The target was the Transposase IS111A/IS1328/IS1533 N-terminal domain-containing protein from Planctomycetia.

Target sequence: MEFTMSARSDAACFVGIDLHKDTLTACTIAAKGGEITYRKIACVAREKVREFLANLPRPSVVAIETVGFYRWLWTEAELVVDQVLLADARGA

Starting antibody Fv, with heavy (HC) and light (LC) chains each numbered sequentially: VH: QVQLVQSGAEVKKPGSSVKVSCKASGGTFRNLVISWVRQAPGQGLEWMGRINLLLGYTNYAQKFQGRVTITADESTSTAYMELSSLRSEDTAVYYCASRDFRLDPGLLALPIWGQGTMVTVSS VL: DIQMTQSPSSLSASVGDRVTITCRASQGIVSFLAWYQQKPGKAPKLLIYDASKLHTGVPSRFSGSGSGTDFTFTISSLQPEDIATYYCQQDLSLPRTFGGGTKVEIK

Predicted complex (target, then binder):
């Protein structure tokens, strides 16, 4: 998986978001200890998406896969997270 | 609708600091993302940093990290940019610019600009 | 940092001419590109965002196209009031970065 730029080195967590038409799946990796958690959220539940992003440990880095219509998710994330990256999932 | 009015021109000596104000009116201050952009005489535009007023988060260009501080005072609807350890190459017009994420959803660019503040750094 | 290379640095054209300015990003920015107009002594004015979307109140003679690394800004019929310097800017990543500008003059 390649990103449009490098993740910031001081991140407390890293989140990869796999975006589909009706849902997204977020994979959160904690910087301390490397714990991995998953969450699935309906794309129409915009307030739940924003709440999830806003409650991430800070500084937070969120990577969004460039599949489908992702600009709405980018715009939501930029309001509430410390860095947003675009990821090309095609090589995966 | 949102208007940004900046403080007046300043003349500074090398090694000193400058603090430029940017007062917002005609909108909701907490909905703003305020960025600072400078332009040296005859030169292009250079992004310095921003403040997200929803959460109070700041981001700085690496070039200015450690020298620039961006703050805001909600009670006066005013953002500030302070640049320390001034050098002659810091001579520029300093702009504040904003977007309102509720009025302009999906817009990441900068639709609203202050009038600019000339800062001259000379011996 | 994403570098934005803008060309030409200046141009002269007659009223009514089609004017084209290009902007190249040092890495892919999808469509996260804006175009600004700046007149002497004034702040920049947003014209186009998301590579091709016209900002509210901007005349339809202005347009933008492109994606990835190569972008084009067009004035379909140059008017006297279009004398200005034009800048592209990427808004994908921080820091935001601008092109070097294109000064447009009337012959």
């Amino acid at each position: 998986m390649e990103f449009t730029m490098s993740a910031r080195s001081d991140a407390a967590c890293f989140v990869g978001i796999d975006l589909h038409k009706d849902t997204l799946t977020a994979c959160t990796i904690a910087a301390k200890g490397g714990e991995i958690t998953y969450r699935k959220i309906a794309c129409v539940a915009r307030e739940k998406v924003r709440e999830f992003l806003a409650n991430l440990p800070r500084p937070s880095v969120v990577a969004i896969e460039t599949v489908g219509f992702y600009r709405w998710l980018w715009t939501e994330a930029e309001l509430v997270v410390d860095q947003v990256l675009l990821a090309d999932a095609r090589g995966a | 609708q949102v208007q940004l009015v900046q403080s007046g021109a300043e003349v500074k000596k090398p090694g000193s600091s400058v603090k430029v104000s940017c007062k917002a009116s005609g909108g909701t201050f907490r909905n703003l993302v305020i960025s600072w952009v400078r332009q040296a005489p005859g030169q292009g535009l250079e992004w310095m940093g921003r403040i997200n007023l929803l959460l109070g988060y700041t981001n700085y260009a690496q070039k200015f990290q450690g020298r620039v501080t961006i703050t805001a005072d909600e009670s006066t609807s005013t953002a500030y940019m302070e640049l320390s350890s001034l050098r002659s190459e810091d001579t520029a017009v300093y702009y504040c610019a904003s977007r309102d994420f509720r009025l302009d959803p999906g817009l990441l660019a900068l639709p609203i600009w202050g009038q600019g503040t000339m800062v001259t750094v000379s011996s | 940092d994403i570098q934005m290379t803008q060309s030409p640095s200046s141009l002269s054209a007659s009223v009514g001419d089609r004017v084209t300015i290009t902007c190249r990003a040092s890495q892919g920015i999808v469509s996260f590109l804006a175009w600004y107009q700046q007149k002497p002594g004034k702040a920049p004015k947003l014209l186009i965002y998301d590579a091709s979307k016209l900002h509210t109140g901007v005349p339809s003679r202005f347009s933008g196209s492109g994606s990835g690394t190569d972008f084009t800004f067009t004035i379909s019929s140059l008017q006297p009031e279009d004398i200005a310097t034009y800048y592209c800017q990427q808004d994908l990543s921080l820091p935001r970065t601008f092109g070097g500008g294109t000064k447009v003059e009337i012959k």

All structures here were modeled, and every effect on binding is a prediction drawn from them.

The first mutant combined R to H at HC position 50, L to M at HC 55 and R to N at LC 96, and was likely very detrimental to binding relative to the starting design. Both arginines had formed salt bridges with target E78, and HC L55 had packed against target V80. The mutant could not be placed reliably, but losing both partners of E78 was a plausible cause.

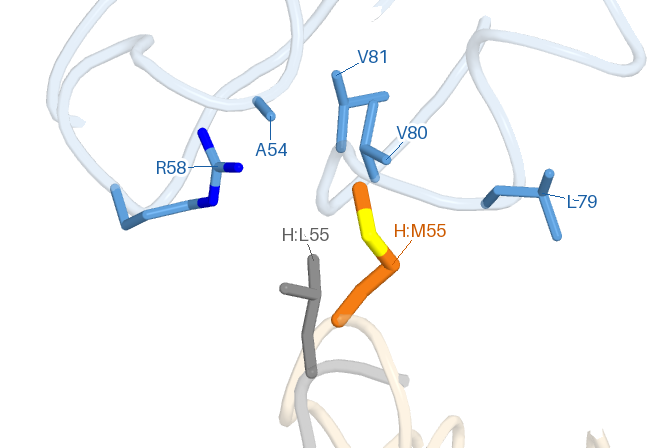
HC L55M overlaid on the earlier pose near target R58, L79 and V80, with the old side chain gray, the new one orange and target residues blue. Throughout, dashed lines are the polar contacts of just the one model drawn; the text counts only contacts that most of the models share.

L to S at HC position 55, alone, was a predicted regression from the current lead. The pose became uncertain, though a small polar serine would presumably cover target V80 less well than leucine had.

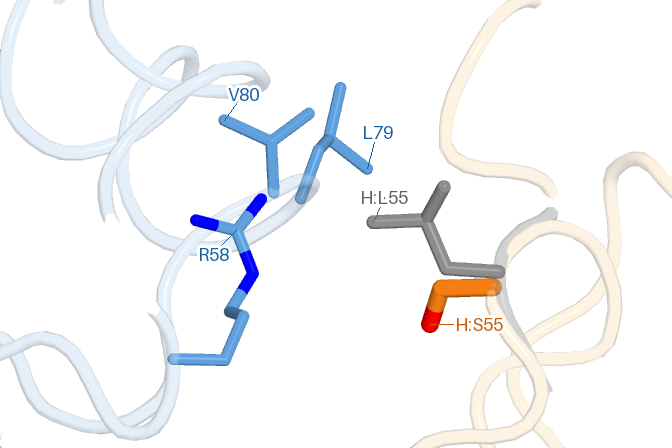
HC L55S overlaid on the earlier pose, with target R58, L79 and V80.

Together, R to H at HC position 50, F to V at HC 101 and D to E at LC 50 lowered predicted binding. The original residues had, respectively, paired with target E78, packed on L79 and paired with R71. With no dependable pose, I could not separate the weaker charge, smaller hydrophobe and longer acid.

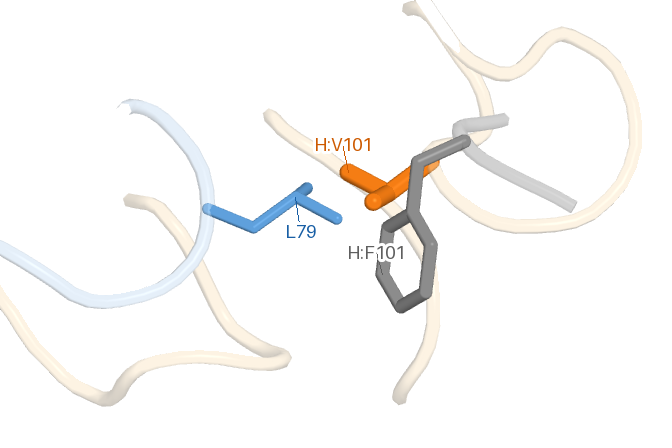
HC F101V overlaid on the earlier pose beside target L79.

L to I at HC position 55, V to P at LC 30 and D to Y at LC 50 were computed to be highly unfavorable for binding. The leucine had rested on target V80, while the valine only grazed Y70 and L86. No clear pose emerged, but tyrosine could not have kept the aspartate's salt bridge to target R71.

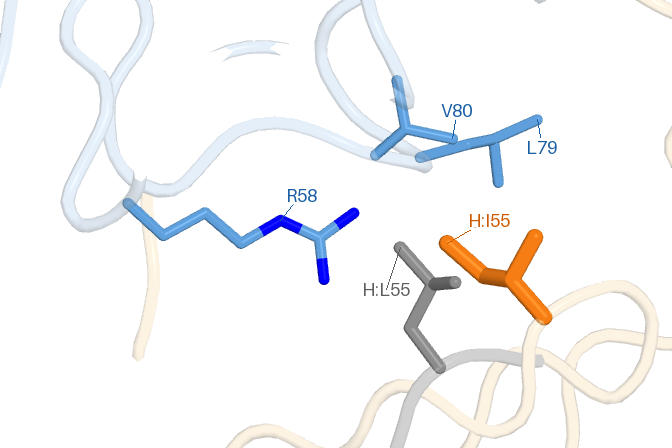
HC L55I with target R58, L79 and V80.

Relative to the current lead, S to I at LC position 93 made the modeled interaction stronger. Both residues packed against target M5 from CDR-L3, and the larger, nonpolar isoleucine probably suited the methionine better. This mutant became the current lead.

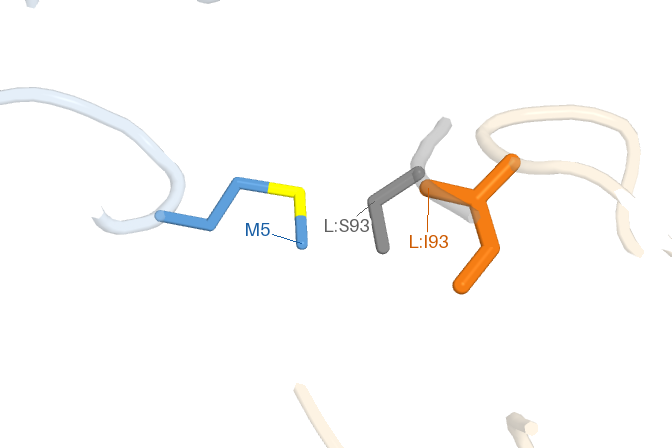
LC S93I beside target M5.

R to L at HC position 102, L to I at HC 108 and L to Y at LC 92 were likely to harm binding severely. HC R102 had bridged to target E47, although it also lay near the like-charged target R50. HC L108 had packed on target T75, and LC L92 on W74. The new pose was too doubtful to show whether lost charge or altered shape mattered more.

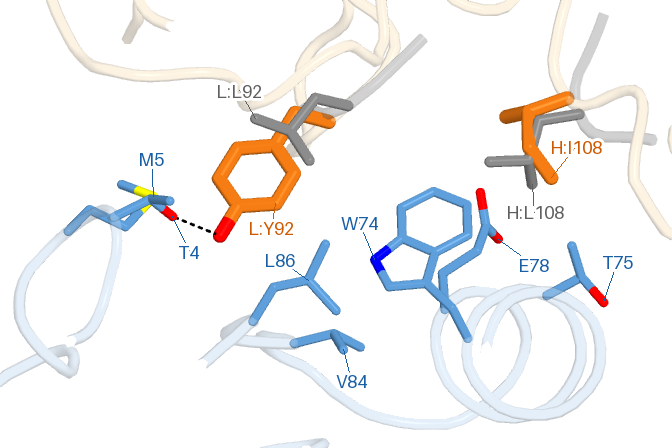
LC L92Y and HC L108I with target M5, W74, T75, E78 and L86.

P to E at HC position 105, L to F at HC 107 and L to S at LC 94 gave a predicted improvement on the current lead. The proline's backbone had hydrogen-bonded to target T75, whereas the glutamate formed a salt bridge with R46 and packed on W72, despite sitting near the acidic E76. HC L107 had only brushed target T75, but the phenylalanine lay against R71, a good partner for an aromatic ring. LC S94 lightly touched target E78, where the leucine had made no lasting contact.

Elsewhere, HC V33 and HC R50 gained packing on target L79, and HC L108 on W74. HC R99 lost a salt bridge to E78, and LC D50 and LC L92 lost packing on R71 and W74, respectively. No single substitution could take the credit, and all three were carried forward.

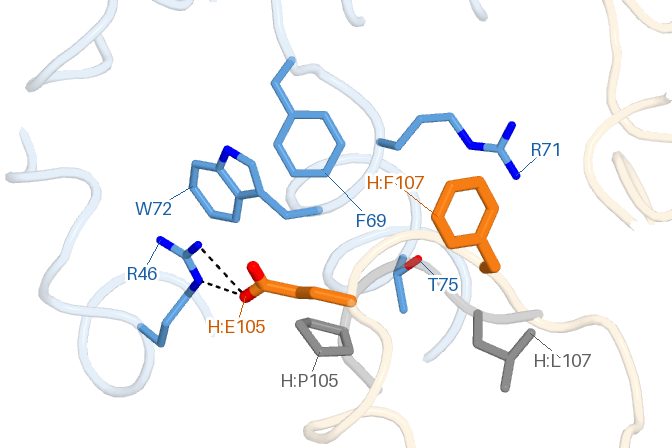
HC P105E and HC L107F with target R46, R71, W72 and T75.

Y to Q at HC position 57, F to L at LC 32 and I to D at LC 93 sharply lowered predicted binding. The tyrosine had packed on target V80, the isoleucine on M5, and the phenylalanine across Y70, R71, W74 and L86. The pose was unresolved, but removing two rings and putting a charge beside methionine probably eroded the nonpolar packing.

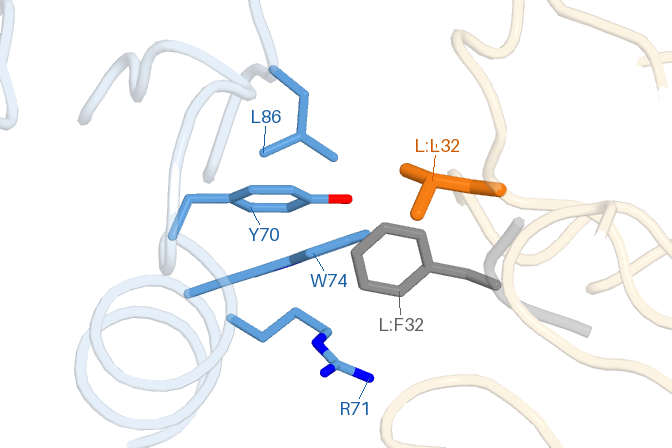
LC F32L with target Y70, R71, W74 and L86.

G to E at HC position 106 was strongly unfavorable for binding in the model. The glycine backbone had hydrogen-bonded to target R71 and T75. Glutamate packed on R71 and W72 but lost both bonds. LC L92 regained target W74, while HC R50 and HC N52 lost packing on L79 and HC L54 on target R50, suggesting that the added side chain had shifted the interface.

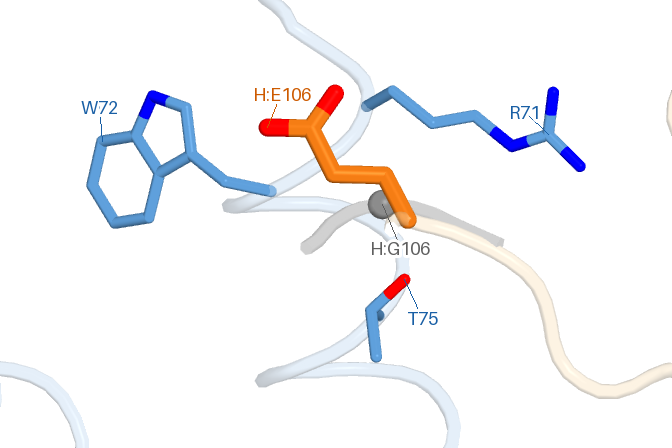
HC G106E with target R71, W72 and T75.

R to Q at HC position 50 made the predicted interaction much weaker than the current lead's. The arginine had formed a salt bridge with target E78, hydrogen-bonded to its backbone and packed on L79. The mutant had no trustworthy pose, but I inferred that arginine's charge and reach mattered, consistent with the earlier histidine mutants.

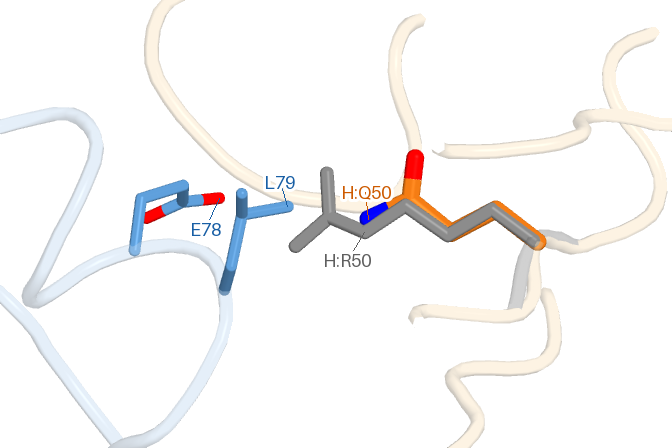
HC R50Q overlaid on the earlier pose, with target E78 and L79.

G to Y at HC position 106, D to K at LC 50 and D to V at LC 91 were likely very damaging to binding. The glycine had bonded to target R71 and T75, and LC D91 had just skimmed W74. Placement was uncertain, though lysine would have turned the LC D50 salt bridge with R71 into a pairing of like charges.

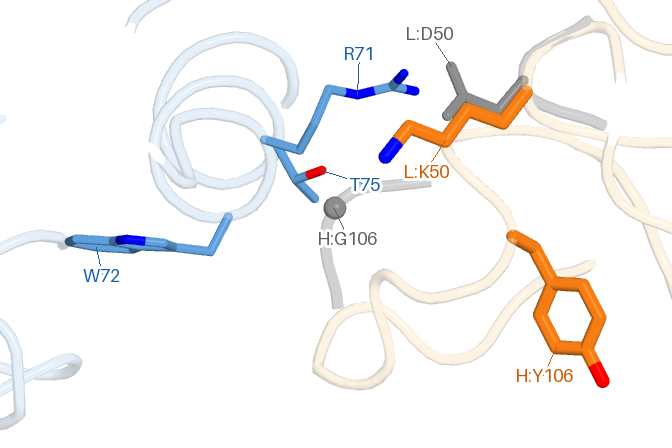
HC G106Y and LC D50K overlaid on the earlier pose, with target R71, W72 and T75.

L to S at HC position 55, F to Y at HC 101 and L to V at LC 33 marked a large predicted regression. HC 55 stayed in marginal contact with target V80, now also grazing L79. The tyrosine still packed on L79, and neither residue at LC 33 steadily engaged the target. LC L92 and LC R96 even gained packing on target W74 and E78, so the contacts did not explain the drop.

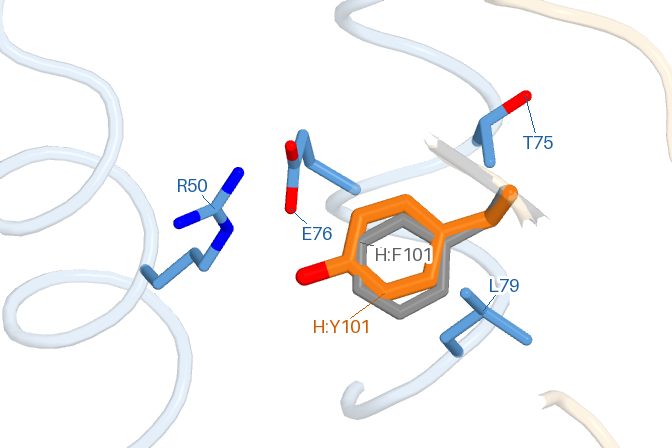
HC F101Y with target R50, T75, E76 and L79.

G to Y at HC position 106, alone, greatly reduced computed binding. Tyrosine packed on target F69, R71 and W72 and kept the backbone bond to T75, but lost the one to R71. Although LC L92 regained target W74, HC E105 lost its salt bridge to R46, and HC R50 and HC L54 lost their packing. The ring apparently won its contacts at the expense of others.

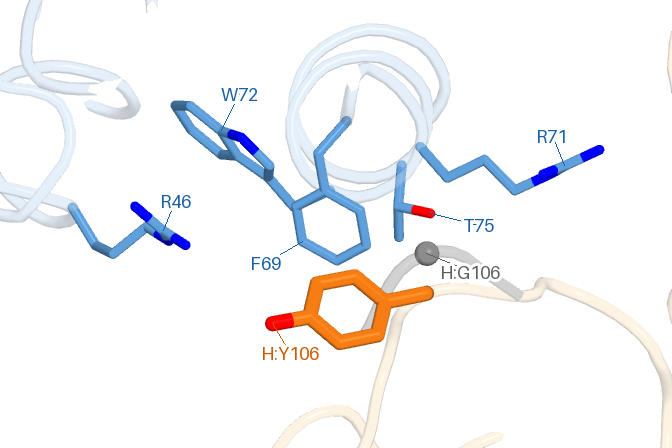
HC G106Y with target R46, F69, R71, W72 and T75.

G to A at HC position 106 was also predicted to be very unfavorable, and yielded no reliable pose. Since even a methyl group was costly, the close backbone approach to target R71 and T75 probably depended on glycine's small size or flexibility.

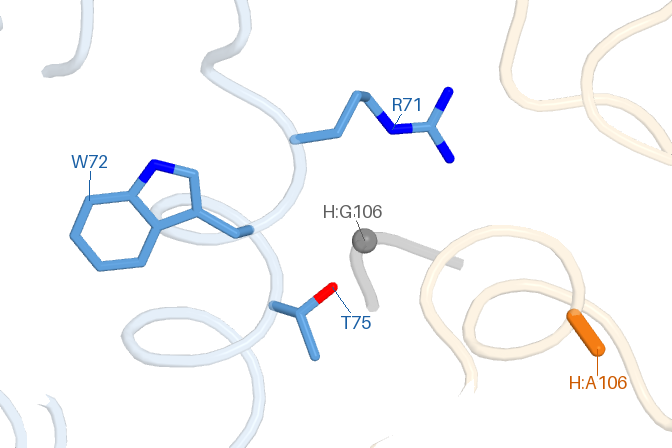
HC G106A overlaid on the earlier pose, with target R71, W72 and T75.

L to F at HC position 54, L to F at HC 108 and D to N at LC 91 made the modeled interaction far weaker. HC L54 had packed on target R50, and LC D91 had grazed W74. HC L108 had nestled among target W74, T75, E78 and L79, where a ring may have been too bulky, though the uncertain pose left that open.

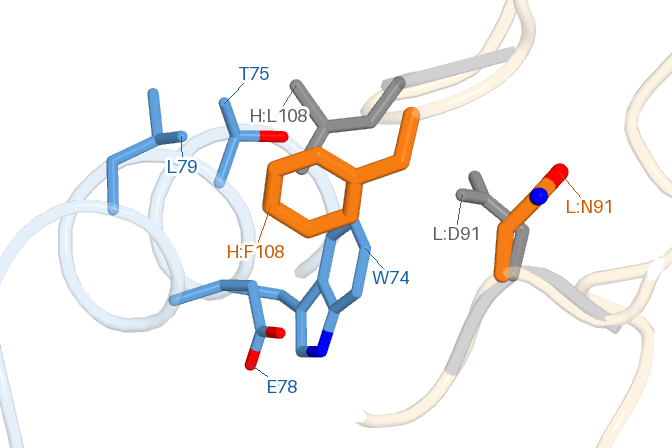
HC L108F and LC D91N overlaid on the earlier pose, with target W74, T75, E78 and L79.

F to I at HC position 101, D to Y at LC 91 and I to L at LC 93 were likely highly detrimental to binding. HC 101 still packed on target L79 and LC 93 on M5, while LC 91 went from grazing W74 to packing on it. LC S31 gained a hydrogen bond to target R71, and LC L92 regained W74. However, HC R50 and HC N52 lost packing on L79, and HC L54 on target R50, so the LC gains may have come at the HC's expense.

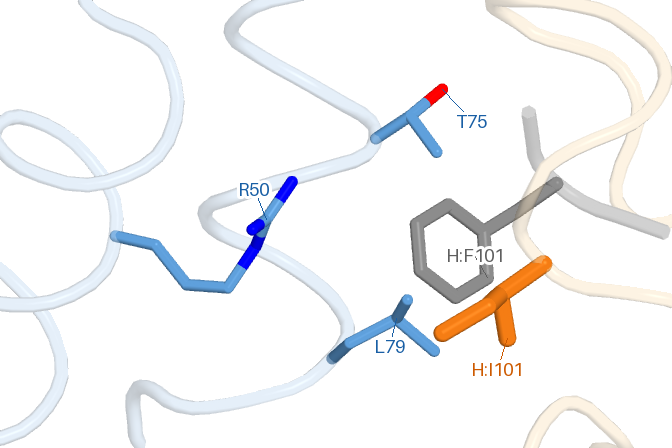
HC F101I with target R50, T75 and L79.

The best design overall therefore carried LC S93I, HC P105E, HC L107F and LC L94S. It was predicted to bind far better than the start, with moderate confidence in its interface.

Final sequence: VH: QVQLVQSGAEVKKPGSSVKVSCKASGGTFRNLVISWVRQAPGQGLEWMGRINLLLGYTNYAQKFQGRVTITADESTSTAYMELSSLRSEDTAVYYCASRDFRLDEGFLALPIWGQGTMVTVSS VL: DIQMTQSPSSLSASVGDRVTITCRASQGIVSFLAWYQQKPGKAPKLLIYDASKLHTGVPSRFSGSGSGTDFTFTISSLQPEDIATYYCQQDLISPRTFGGGTKVEIK

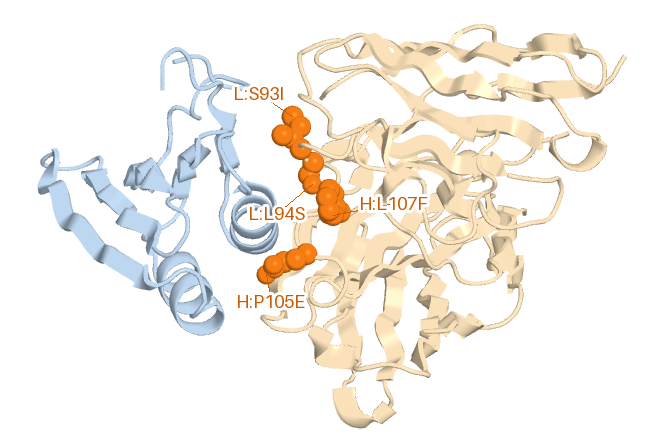
The final complex, with the target pale blue, the binder pale orange and side chains changed from the start as orange spheres.

The predictions favored a binder that gripped the target's helical stretch from Y70 to V80 with matched charges and nonpolar packing. Target E78 was met by arginines at HC 50 and LC 96, R71 by LC D50 and HC F107, and R46 by HC E105. HC F101 and HC L108 packed on target L79, HC Y57 on V80, and LC F32 across Y70, R71, W74 and L86, while M5 preferred isoleucine to serine at LC 93.

Single substitutions gave the clearest warnings, arguing against any side chain at HC 106, loss of the arginine at HC 50 and, in the starting design, serine at HC 55. Combined mutants suggested, less firmly, avoiding loss of the acid at LC 50, removal of interface rings and extra bulk at HC 108.